# Design review: a minibinder against a DUF5615 family PIN-like protein

The target is a bacterial PIN-like protein of the DUF5615 family.

Target sequence: MAIAYYADVHVPSAVTEGLQRREVDVVTSADDGTREWADEELLRRATELGRVLVTQDRDFLGIAADWRAGGRMFAGIVYSHQERMAVGQLVHQLELLAKCGEPGELLNQVYYLPLR

The starting design is a helical minibinder of 81 residues: NEIERFFRKTERRKKELEELLKKYPDDEELRREIMSFMHLMEIFMRKVERMERNGEDYSKFIKELSKFLEEFFEEVKRKAQ

The two are predicted to dock like this:
Amino acid sequence: MAIAYYADVHVPSAVTEGLQRREVDVVTSADDGTREWADEELLRRATELGRVLVTQDRDFLGIAADWRAGGRMFAGIVYSHQERMAVGQLVHQLELLAKCGEPGELLNQVYYLPLR
Amino acid sequence: NEIERFFRKTERRKKELEELLKKYPDDEELRREIMSFMHLMEIFMRKVERMERNGEDYSKFIKELSKFLEEFFEEVKRKAQ
Repeated sequence: MAIAYYADVHVPSAVTEGLQRREVDVVTSADDGTREWADEELLRRATELGRVLVTQDRDFLGIAADWRAGGRMFAGIVYSHQERMAVGQLVHQLELLAKCGEPGELLNQVYYLPLR
Repeated sequence: NEIERFFRKTERRKKELEELLKKYPDDEELRREIMSFMHLMEIFMRKVERMERNGEDYSKFIKELSKFLEEFFEEVKRKAQ
């Protein structure tokens, strides 16, 4: 089984649609009816679904640090800086990470996509 | 063989990244990104091992992964300088 993603509202649709065309399992905040939810509730929801949260929002880094300090589990976060990577490169890296990684690979971890 | 070459090269690149971290000990952003990239390298090696165990044809995939890793490695090195 591959890693499954949960994309927050700020991830461009070109990214999530590109992943879906490459058969990567992605649920978006829009699909799940959580578009207006607070960041912490989004991480909770993604974790409840066993999905790694994909985000370009730095606020999730602080939330992850707080959750680790408090012993609260999350399924994982992939963080990508919004302005530093072309859509095609982001899709390709997320595809390889999902297809090569195992479920639970990123439990309680933040994966930083190396950007300029 | 092809798998052994892939692992040897990947391990060499990981050692080079570890040395790069020593050169910039106070750059937390660089550290986070390099640690993630090294994690990806481990993920790729494990995936190839699984494909070999499962009898899957890994030759084309190893070439794709090798190309991706080299391109990404050069980008990480450029960013560090």

The site lies toward the target's C terminus. It comprises helical residues H92, Q93, L96, L97, K99 and C100, strand residues Y111, Y112 and L113, and loop residues G101, E102, E105, L106, L115 and R116. The binder faces it with helices 2 and 3.

All structures and outcomes here are computed, and none has been confirmed by experiment. Each trial makes substitutions in the baseline, meaning the best design up to that point.

## Trial 1: E64K and L65F

The variant carrying E64K and L65F is predicted to bind much less tightly than the baseline. Both helix 3 positions are peripheral: E64 grazes target H92 and L96, while L65 grazes target L96 and C100. The lysine reaches only H92, and the phenylalanine has no steady partner. Binder F44 also loses target L96, and binder E29 trades its salt bridge with target R84 for a hydrogen bond to H81. The larger ring may disturb nearby packing, but its effect cannot be separated from the charge reversal. Neither substitution is kept.

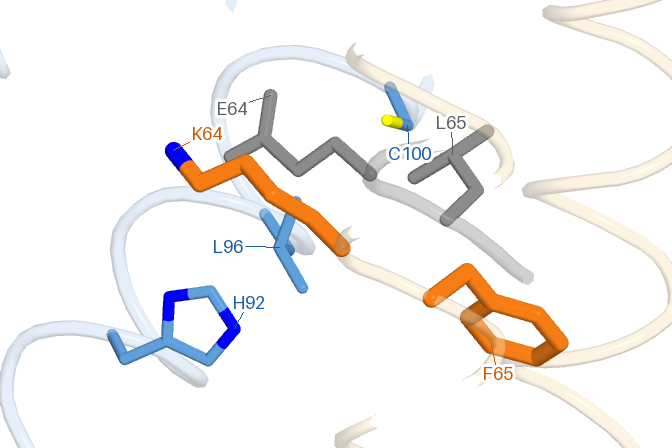
E64K and L65F beside target H92, L96 and C100, with old side chains gray, new ones orange and target residues blue. Dashes in these pictures mark polar contacts in a single prediction; the text follows the consensus of the predictions, so the two can differ.

## Trial 2: I43R, F61M and E64V

With I43R, F61M and E64V, the design is likely a far poorer binder in the model, and it is dropped. In the baseline, I43 on helix 2 rests against target C100 and E105. On helix 3, F61 meets target C100 and E64 skims target H92 and L96. The variant cannot be placed reliably, so its contacts are unknown. One plausible cause is that a long, charged arginine fits badly where compact isoleucine sits.

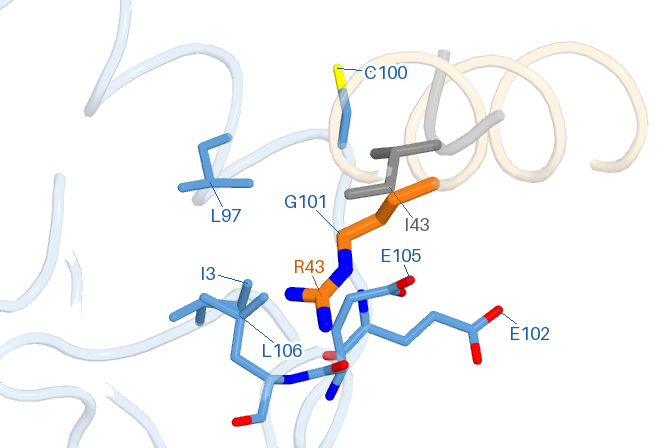
I43R laid onto the baseline pose, near target L97, C100, E102 and E105.

## Trial 3: R32E and K79A

My read on R32E and K79A is a probable loss in predicted affinity, so the baseline stands. Position 32 on helix 2 still leans against target Y112. On helix 3, A79 retains contact with target R116 but gives up the lysine's packing and hydrogen bond with target L115. Hydrogen bonds from binder S36 to target Y111 and from binder H39 to target E105 also disappear. These losses may outweigh any relief from removing a positive charge near target R84.

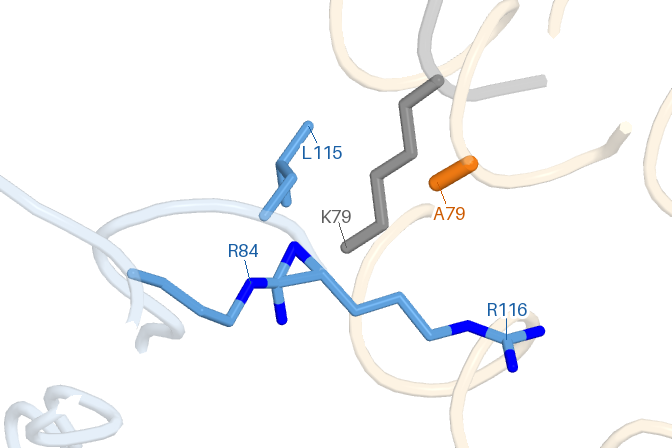
K79A beside target R84, L115 and R116.

## Trial 4: E33D and L40M

Per the model, E33D and L40M move binding downward from the baseline, and the pair is set aside. Both lie on helix 2. E33 brushes target R84 and the stretch from Y112 to L115, whereas the shorter aspartate brushes only Y112 and P114. M40 keeps the leucine's contact with target Y111 but loses L97. Packing appears thinner in this combination, though neither substitution can be blamed individually.

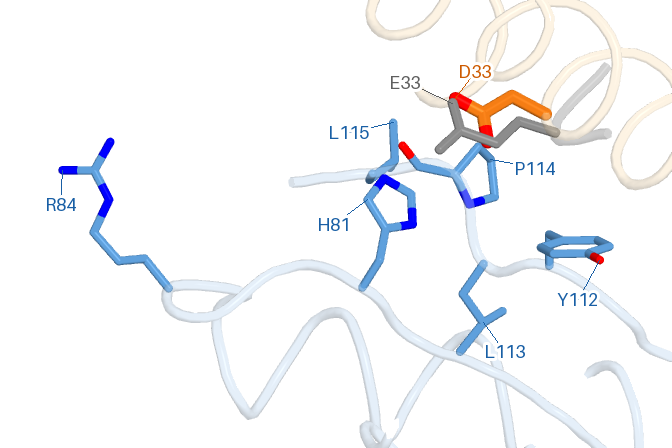
E33D near target R84, Y112, P114 and L115.

## Trial 5: K47R, R50I and F68L

Together, K47R, R50I and F68L seem to hurt predicted binding and are not retained. On helix 2, position 47 stays against target C100. R50 offers a salt bridge to target E102 and a hydrogen bond to the backbone of C100, neither of which isoleucine can supply. The pose shifts, and position 68 on helix 3 moves from target Q93 and L96 to L115 and R116. Losing the arginine anchor or the aromatic ring could allow that slide.

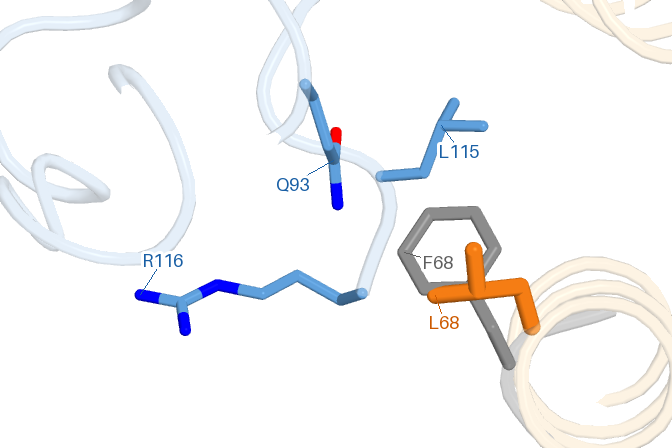
F68L with the old binder laid onto the new pose, near target Q93, L115 and R116.

## Trial 6: P25L, E33D and S36T

Compared with the baseline, the binder carrying P25L, E33D and S36T shows a gain in predicted affinity. Loop position 25 has no steady target contact before or after. On helix 2, D33 replaces glancing contacts with a salt bridge to target R84 and packing against L115. T36 gives up the serine's hydrogen bonds to the target strand and nestles against Y111 and L115. Binder F37 also reaches target L115, and binder H39 moves its hydrogen bond from target E105 to Y111.

Better coverage of the target's hydrophobic L115, perhaps helped by threonine's methyl group, may explain the gain. E33D also appears in the unsuccessful trial 4, so it is no guarantee of improvement. All three substitutions enter the baseline.

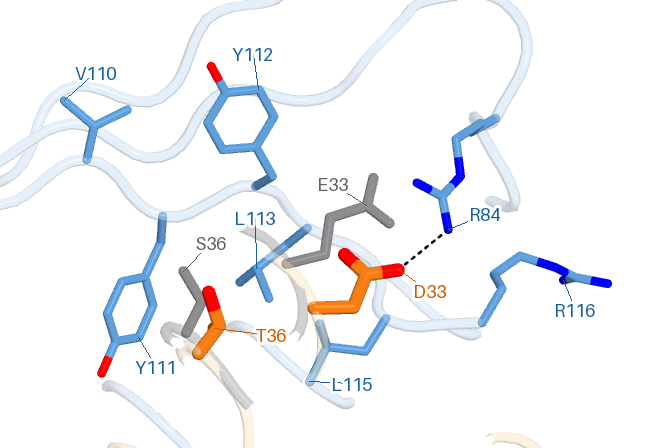
S36T and E33D beside target R84, Y111, Y112 and L115.

## Trial 7: F37W and H39L

The complex with the F37W and H39L variant is modelled as much weaker, leaving the baseline unchanged. On helix 2, F37 lies against target L115, but the bulkier tryptophan finds no lasting contact. L39 cannot reproduce the histidine's hydrogen bond to target Y111 and meets L106 and Q109 instead. Binder D33 loses target L115 too. Much of the arrangement gained in trial 6 is undone, which probably accounts for the drop.

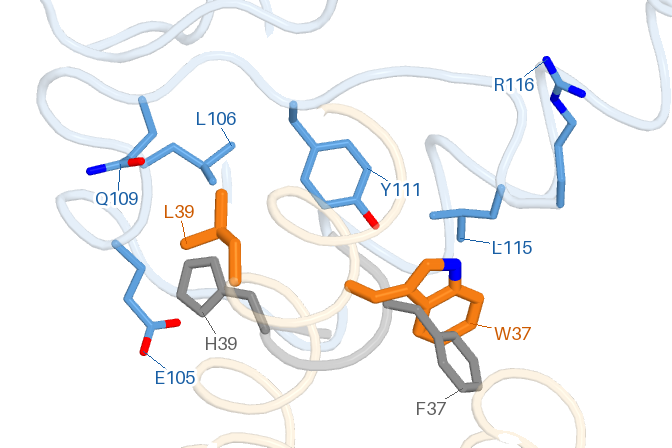
H39L and F37W near target L106, Q109, Y111 and L115.

## Trial 8: R46I and R50Y

R46I and R50Y are expected to make a far poorer binder and are discarded. These helix 2 arginines face an acidic target loop: R46 pairs with target E105, while R50 pairs with target E102 and hydrogen bonds to the C100 backbone. Neither replacement holds a steady target contact. The result suggests that complementary charge matters here, without showing which arginine matters more.

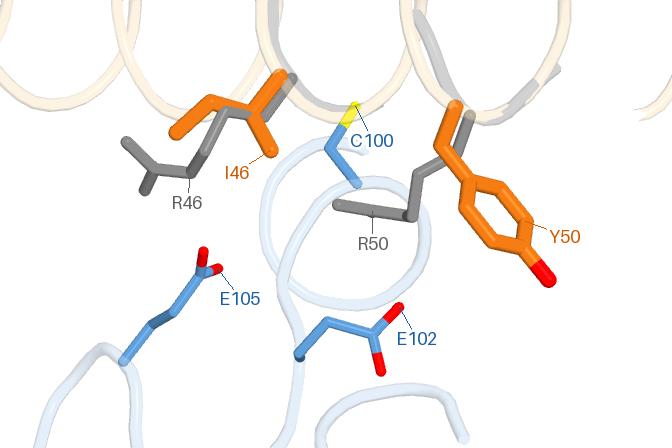
R50Y and R46I beside target C100, E102 and E105.

## Trial 9: R32V, R46E and F72E

I read R32V, R46E and F72E as a probable large loss in computed affinity, and none is kept. V32 preserves the contact with target Y112. E46 turns a salt bridge with target E105 into an encounter between negative charges. On helix 3, F72 covers target L115 and R116, whereas glutamate meets only L115. Repulsion at the loop and a charge beside leucine are both plausible penalties.

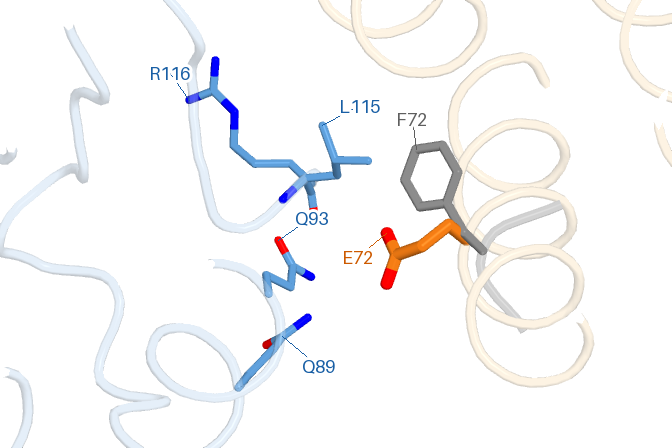
F72E near target Q89, Q93, L115 and R116.

## Trial 10: F61L, L65I and K79R

After F61L, L65I and K79R, modelled binding moves neither up nor down appreciably, so the baseline stays. Along helix 3, L61 still meets target C100, and I65 still grazes target L96. Like the lysine, R79 hydrogen bonds to the backbone of target R116 and sits near the like-charged R84. Each substitution preserves its side chain's general chemistry, which probably explains the tolerance.

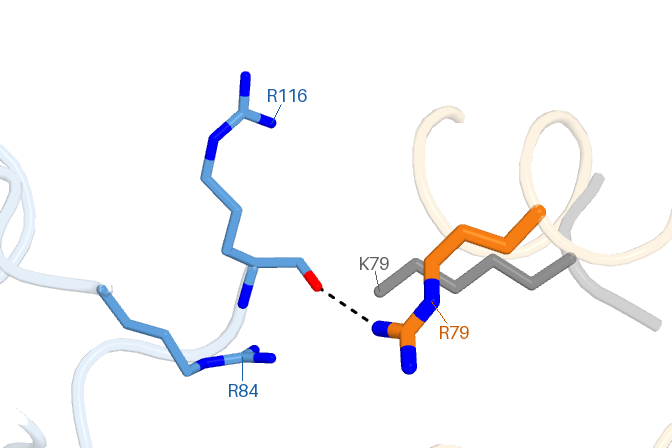
K79R beside target R84 and R116.

## Trial 11: R32L, F44H and F72Y

The set R32L, F44H and F72Y seems to hurt predicted binding severely and is rejected. In the baseline, R32 touches target Y112, F44 on helix 2 covers target L96 and C100, and F72 meets target L115 and R116. No trustworthy pose emerges for the variant. A polar histidine on the hydrophobic patch is a reasonable suspect, but there are no new contacts to confirm it.

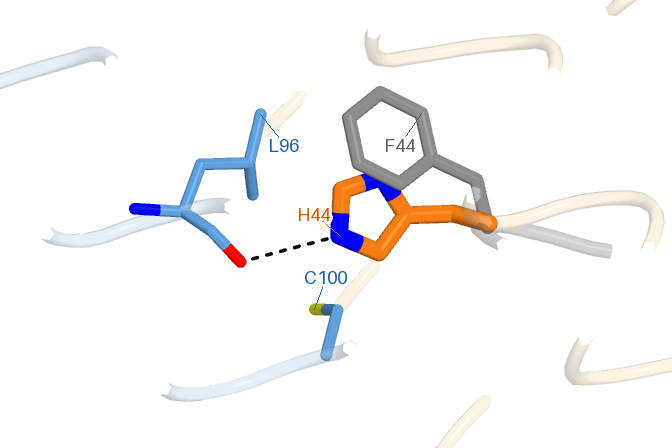
F44H beside target L96 and C100.

## Trial 12: T36R, H39M and K79Y

Against the baseline, the binder with T36R, H39M and K79Y shows a large loss of predicted affinity and is not carried forward. Its placement is too uncertain to describe. Arginine may crowd the space T36 occupies against target Y111 and L115, and methionine lacks the ring nitrogens through which H39 can bond to target Y111. Tyrosine might also disrupt the bond from K79 to the target R116 backbone.

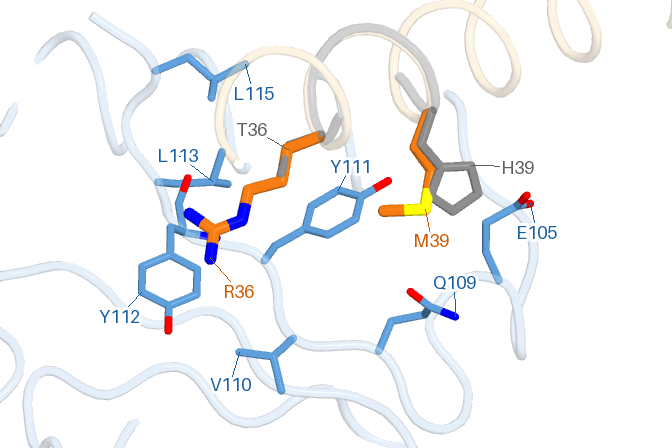
T36R and H39M laid onto the baseline pose, near target E105, Y111, Y112 and L115.

## Trial 13: F37M and F44V

The F37M and F44V variant is predicted to bind about as tightly as the baseline, which remains in place. M37 still contacts target L115, and V44 still contacts target L96 and C100. Nearby contacts rearrange, with binder L40 moving from target Y111 to L97 and binder R50 losing its bond to the target C100 backbone. Both substituted positions appear to accept a nonpolar side chain without an aromatic ring.

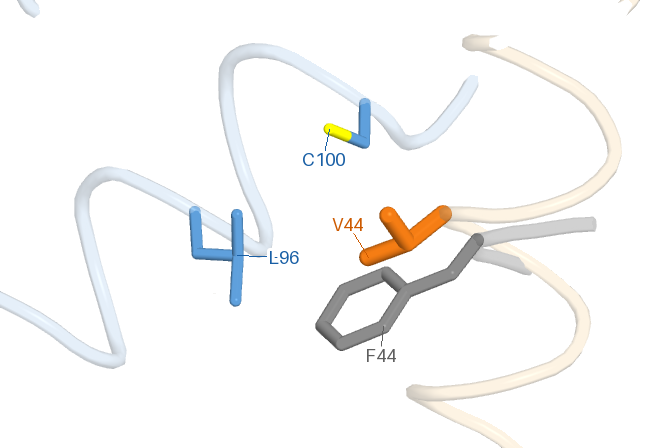
F44V beside target L96 and C100.

## Trial 14: E64I and E75A

E64I and E75A give a binder that is likely on par with the baseline in the prediction, and they are not adopted. On helix 3, position 64 skims target H92 and, as isoleucine, L96 as well. Position 75 makes only slight contact with target R116 in either form. These glutamates seem to contribute little from the rim of the interface.

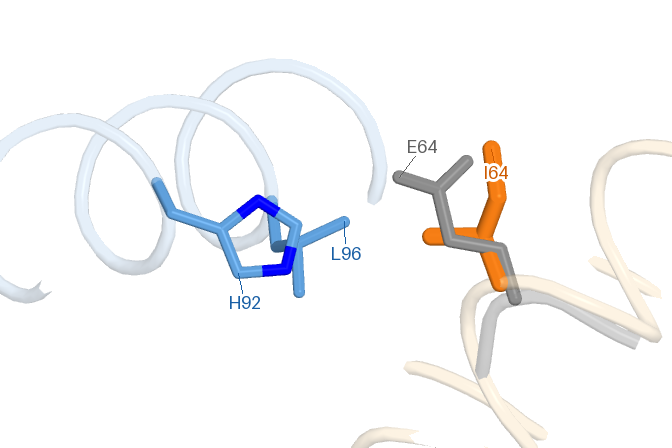
E64I near target H92 and L96.

## Trial 15: L40M and F72Y

My read on L40M and F72Y is a probable gain in predicted affinity, and both join the baseline. The partners stay the same: position 40 lies against target Y111, and position 72 against target L115 and R116. Elsewhere, binder L65 settles against target C100.

The contacts do little to explain the gain. Flexible methionine may fit better here, or tyrosine's hydroxyl may suit the target's polar terminus. Each substitution also belongs to an unsuccessful set, L40M in trial 4 and F72Y in trial 11, so a poor combination does not rule out its members.

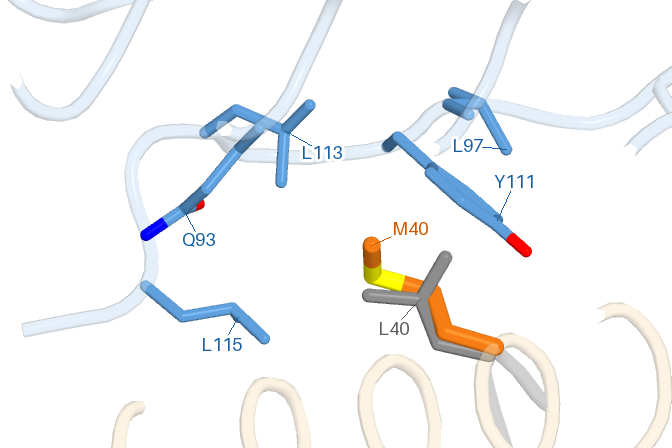
L40M near target L97, Y111, L113 and L115.

## Trial 16: K15A and K22A

Per the model, K15A and K22A leave binding about where it is, and the baseline keeps its lysines. Both positions are on helix 1 and have no persistent target contact as either lysine or alanine. That is consistent with a helix that mainly supports the fold.

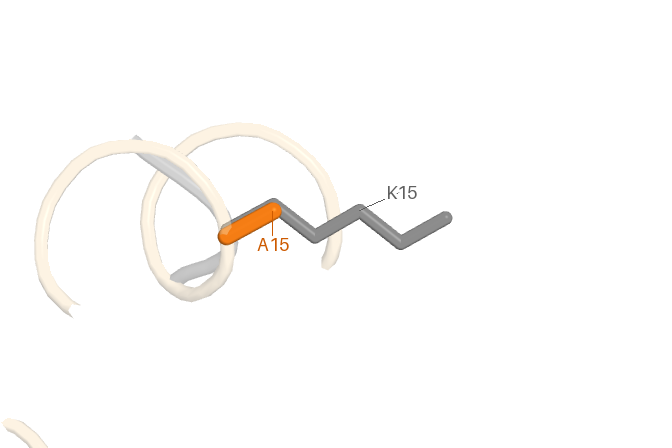
K15A, with no target residue close enough to be drawn.

## Trial 17: D33A, M40S and I43M

Combining D33A, M40S and I43M seems to hurt modelled binding greatly, so the baseline holds. A33 loses the aspartate's contact with target L115. S40 hydrogen bonds to target Y111 in place of methionine's packing, and M43 adds target L97 and G101 to the existing C100 and E105 contacts. Binder H39 switches from target Y111 to E105, and binder L65 leaves target C100. The added contacts apparently fail to repay the packing lost around target Y111 and L115.

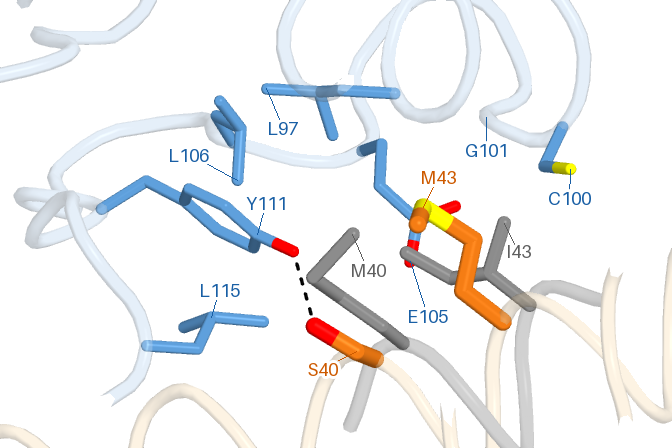
I43M and M40S near target L97, C100, G101, E105 and Y111.

## Trial 18: L20I and R32E

Relative to the baseline, the binder carrying L20I and R32E shows essentially no change in predicted affinity, and it is not adopted. Position 20 on helix 1 remains out of steady contact. The pose shifts, with position 32 leaving target Y112 to form a salt bridge with R116, which binder E29 also engages. Binder T36 and F37 lose target L115. The new charge pairs may offset that lost packing.

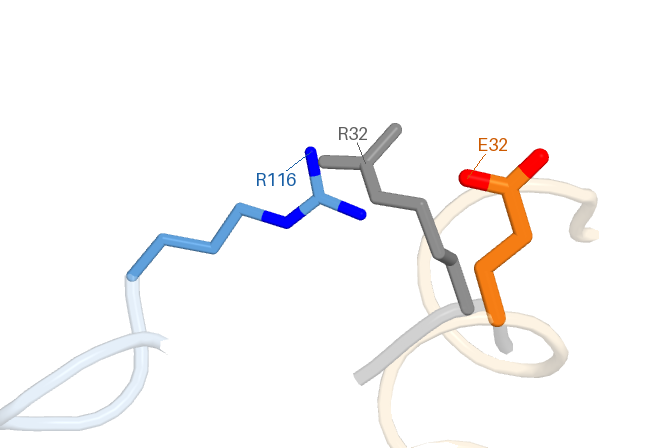
R32E with the old binder laid onto the new pose, beside target R116.

## Trial 19: D33M and I43H

The variant with D33M and I43H is computed to bind far less tightly than the baseline and is dropped. Beforehand, D33 touches target L115 and I43 sits against target C100 and E105. Afterward, the model finds no dependable arrangement. Arginine, methionine and histidine at position 43 all accompany large losses, suggesting a preference for isoleucine's compact, branched shape, although none is tested alone.

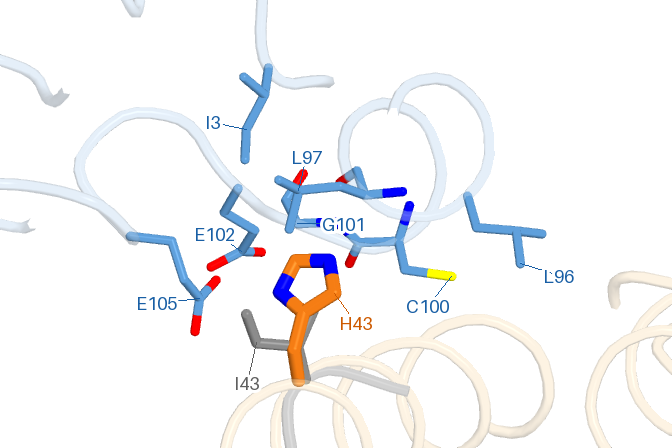
I43H laid onto the baseline pose, near target L97, C100, G101 and E105.

## The final design

The best design comes from trial 15 and carries P25L, E33D, S36T, L40M and F72Y. It is predicted to bind better than the starting design, with a confidently modelled interface.

Final sequence: NEIERFFRKTERRKKELEELLKKYLDDEELRRDIMTFMHMMEIFMRKVERMERNGEDYSKFIKELSKFLEEYFEEVKRKAQ

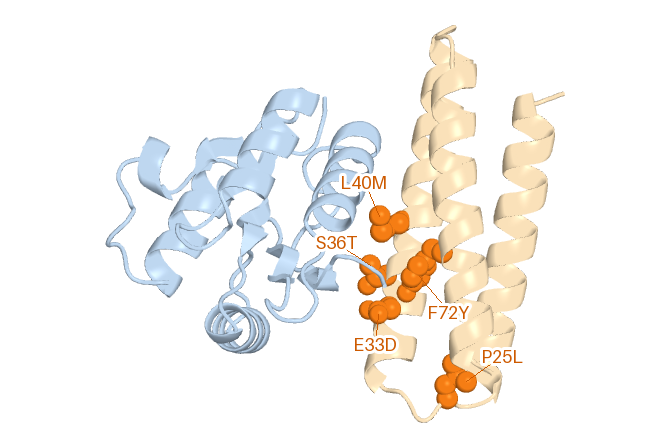
The whole final complex, with the target pale blue, the binder pale orange and side chains that differ from the start as orange spheres.

## What this target wants from a binder

Every trial combines substitutions, so preferences at single positions are inferences. At the target's strand and tail, the predictions favor covering Y111 and L115 with helix 2. That calls for threonine at binder position 36, phenylalanine or methionine at 37, a hydrogen-bonding histidine at 39, and methionine or leucine at 40, with D33 alongside. From helix 3, they favor an aromatic residue at 72 against target L115 and R116, and lysine or arginine at 79 to bond with the target's terminal backbone.

Around target L96 and C100, the favored surface is nonpolar: isoleucine at binder position 43 and hydrophobic residues at 44, 61, 65 and 68, with some freedom of size at 44 and 61. Beside it, binder R46 and R50 supply positive partners for target E105 and E102. Binder positions 15, 20, 22 and 75 appear more permissive.

The predictions argue against removing or reversing those arginine charges, placing polar or charged residues at 43 or 44, and putting an acid at 72. They also disfavor combinations that add much bulk at 36 or 37, replace H39 with a nonpolar residue, or shrink position 40 to serine.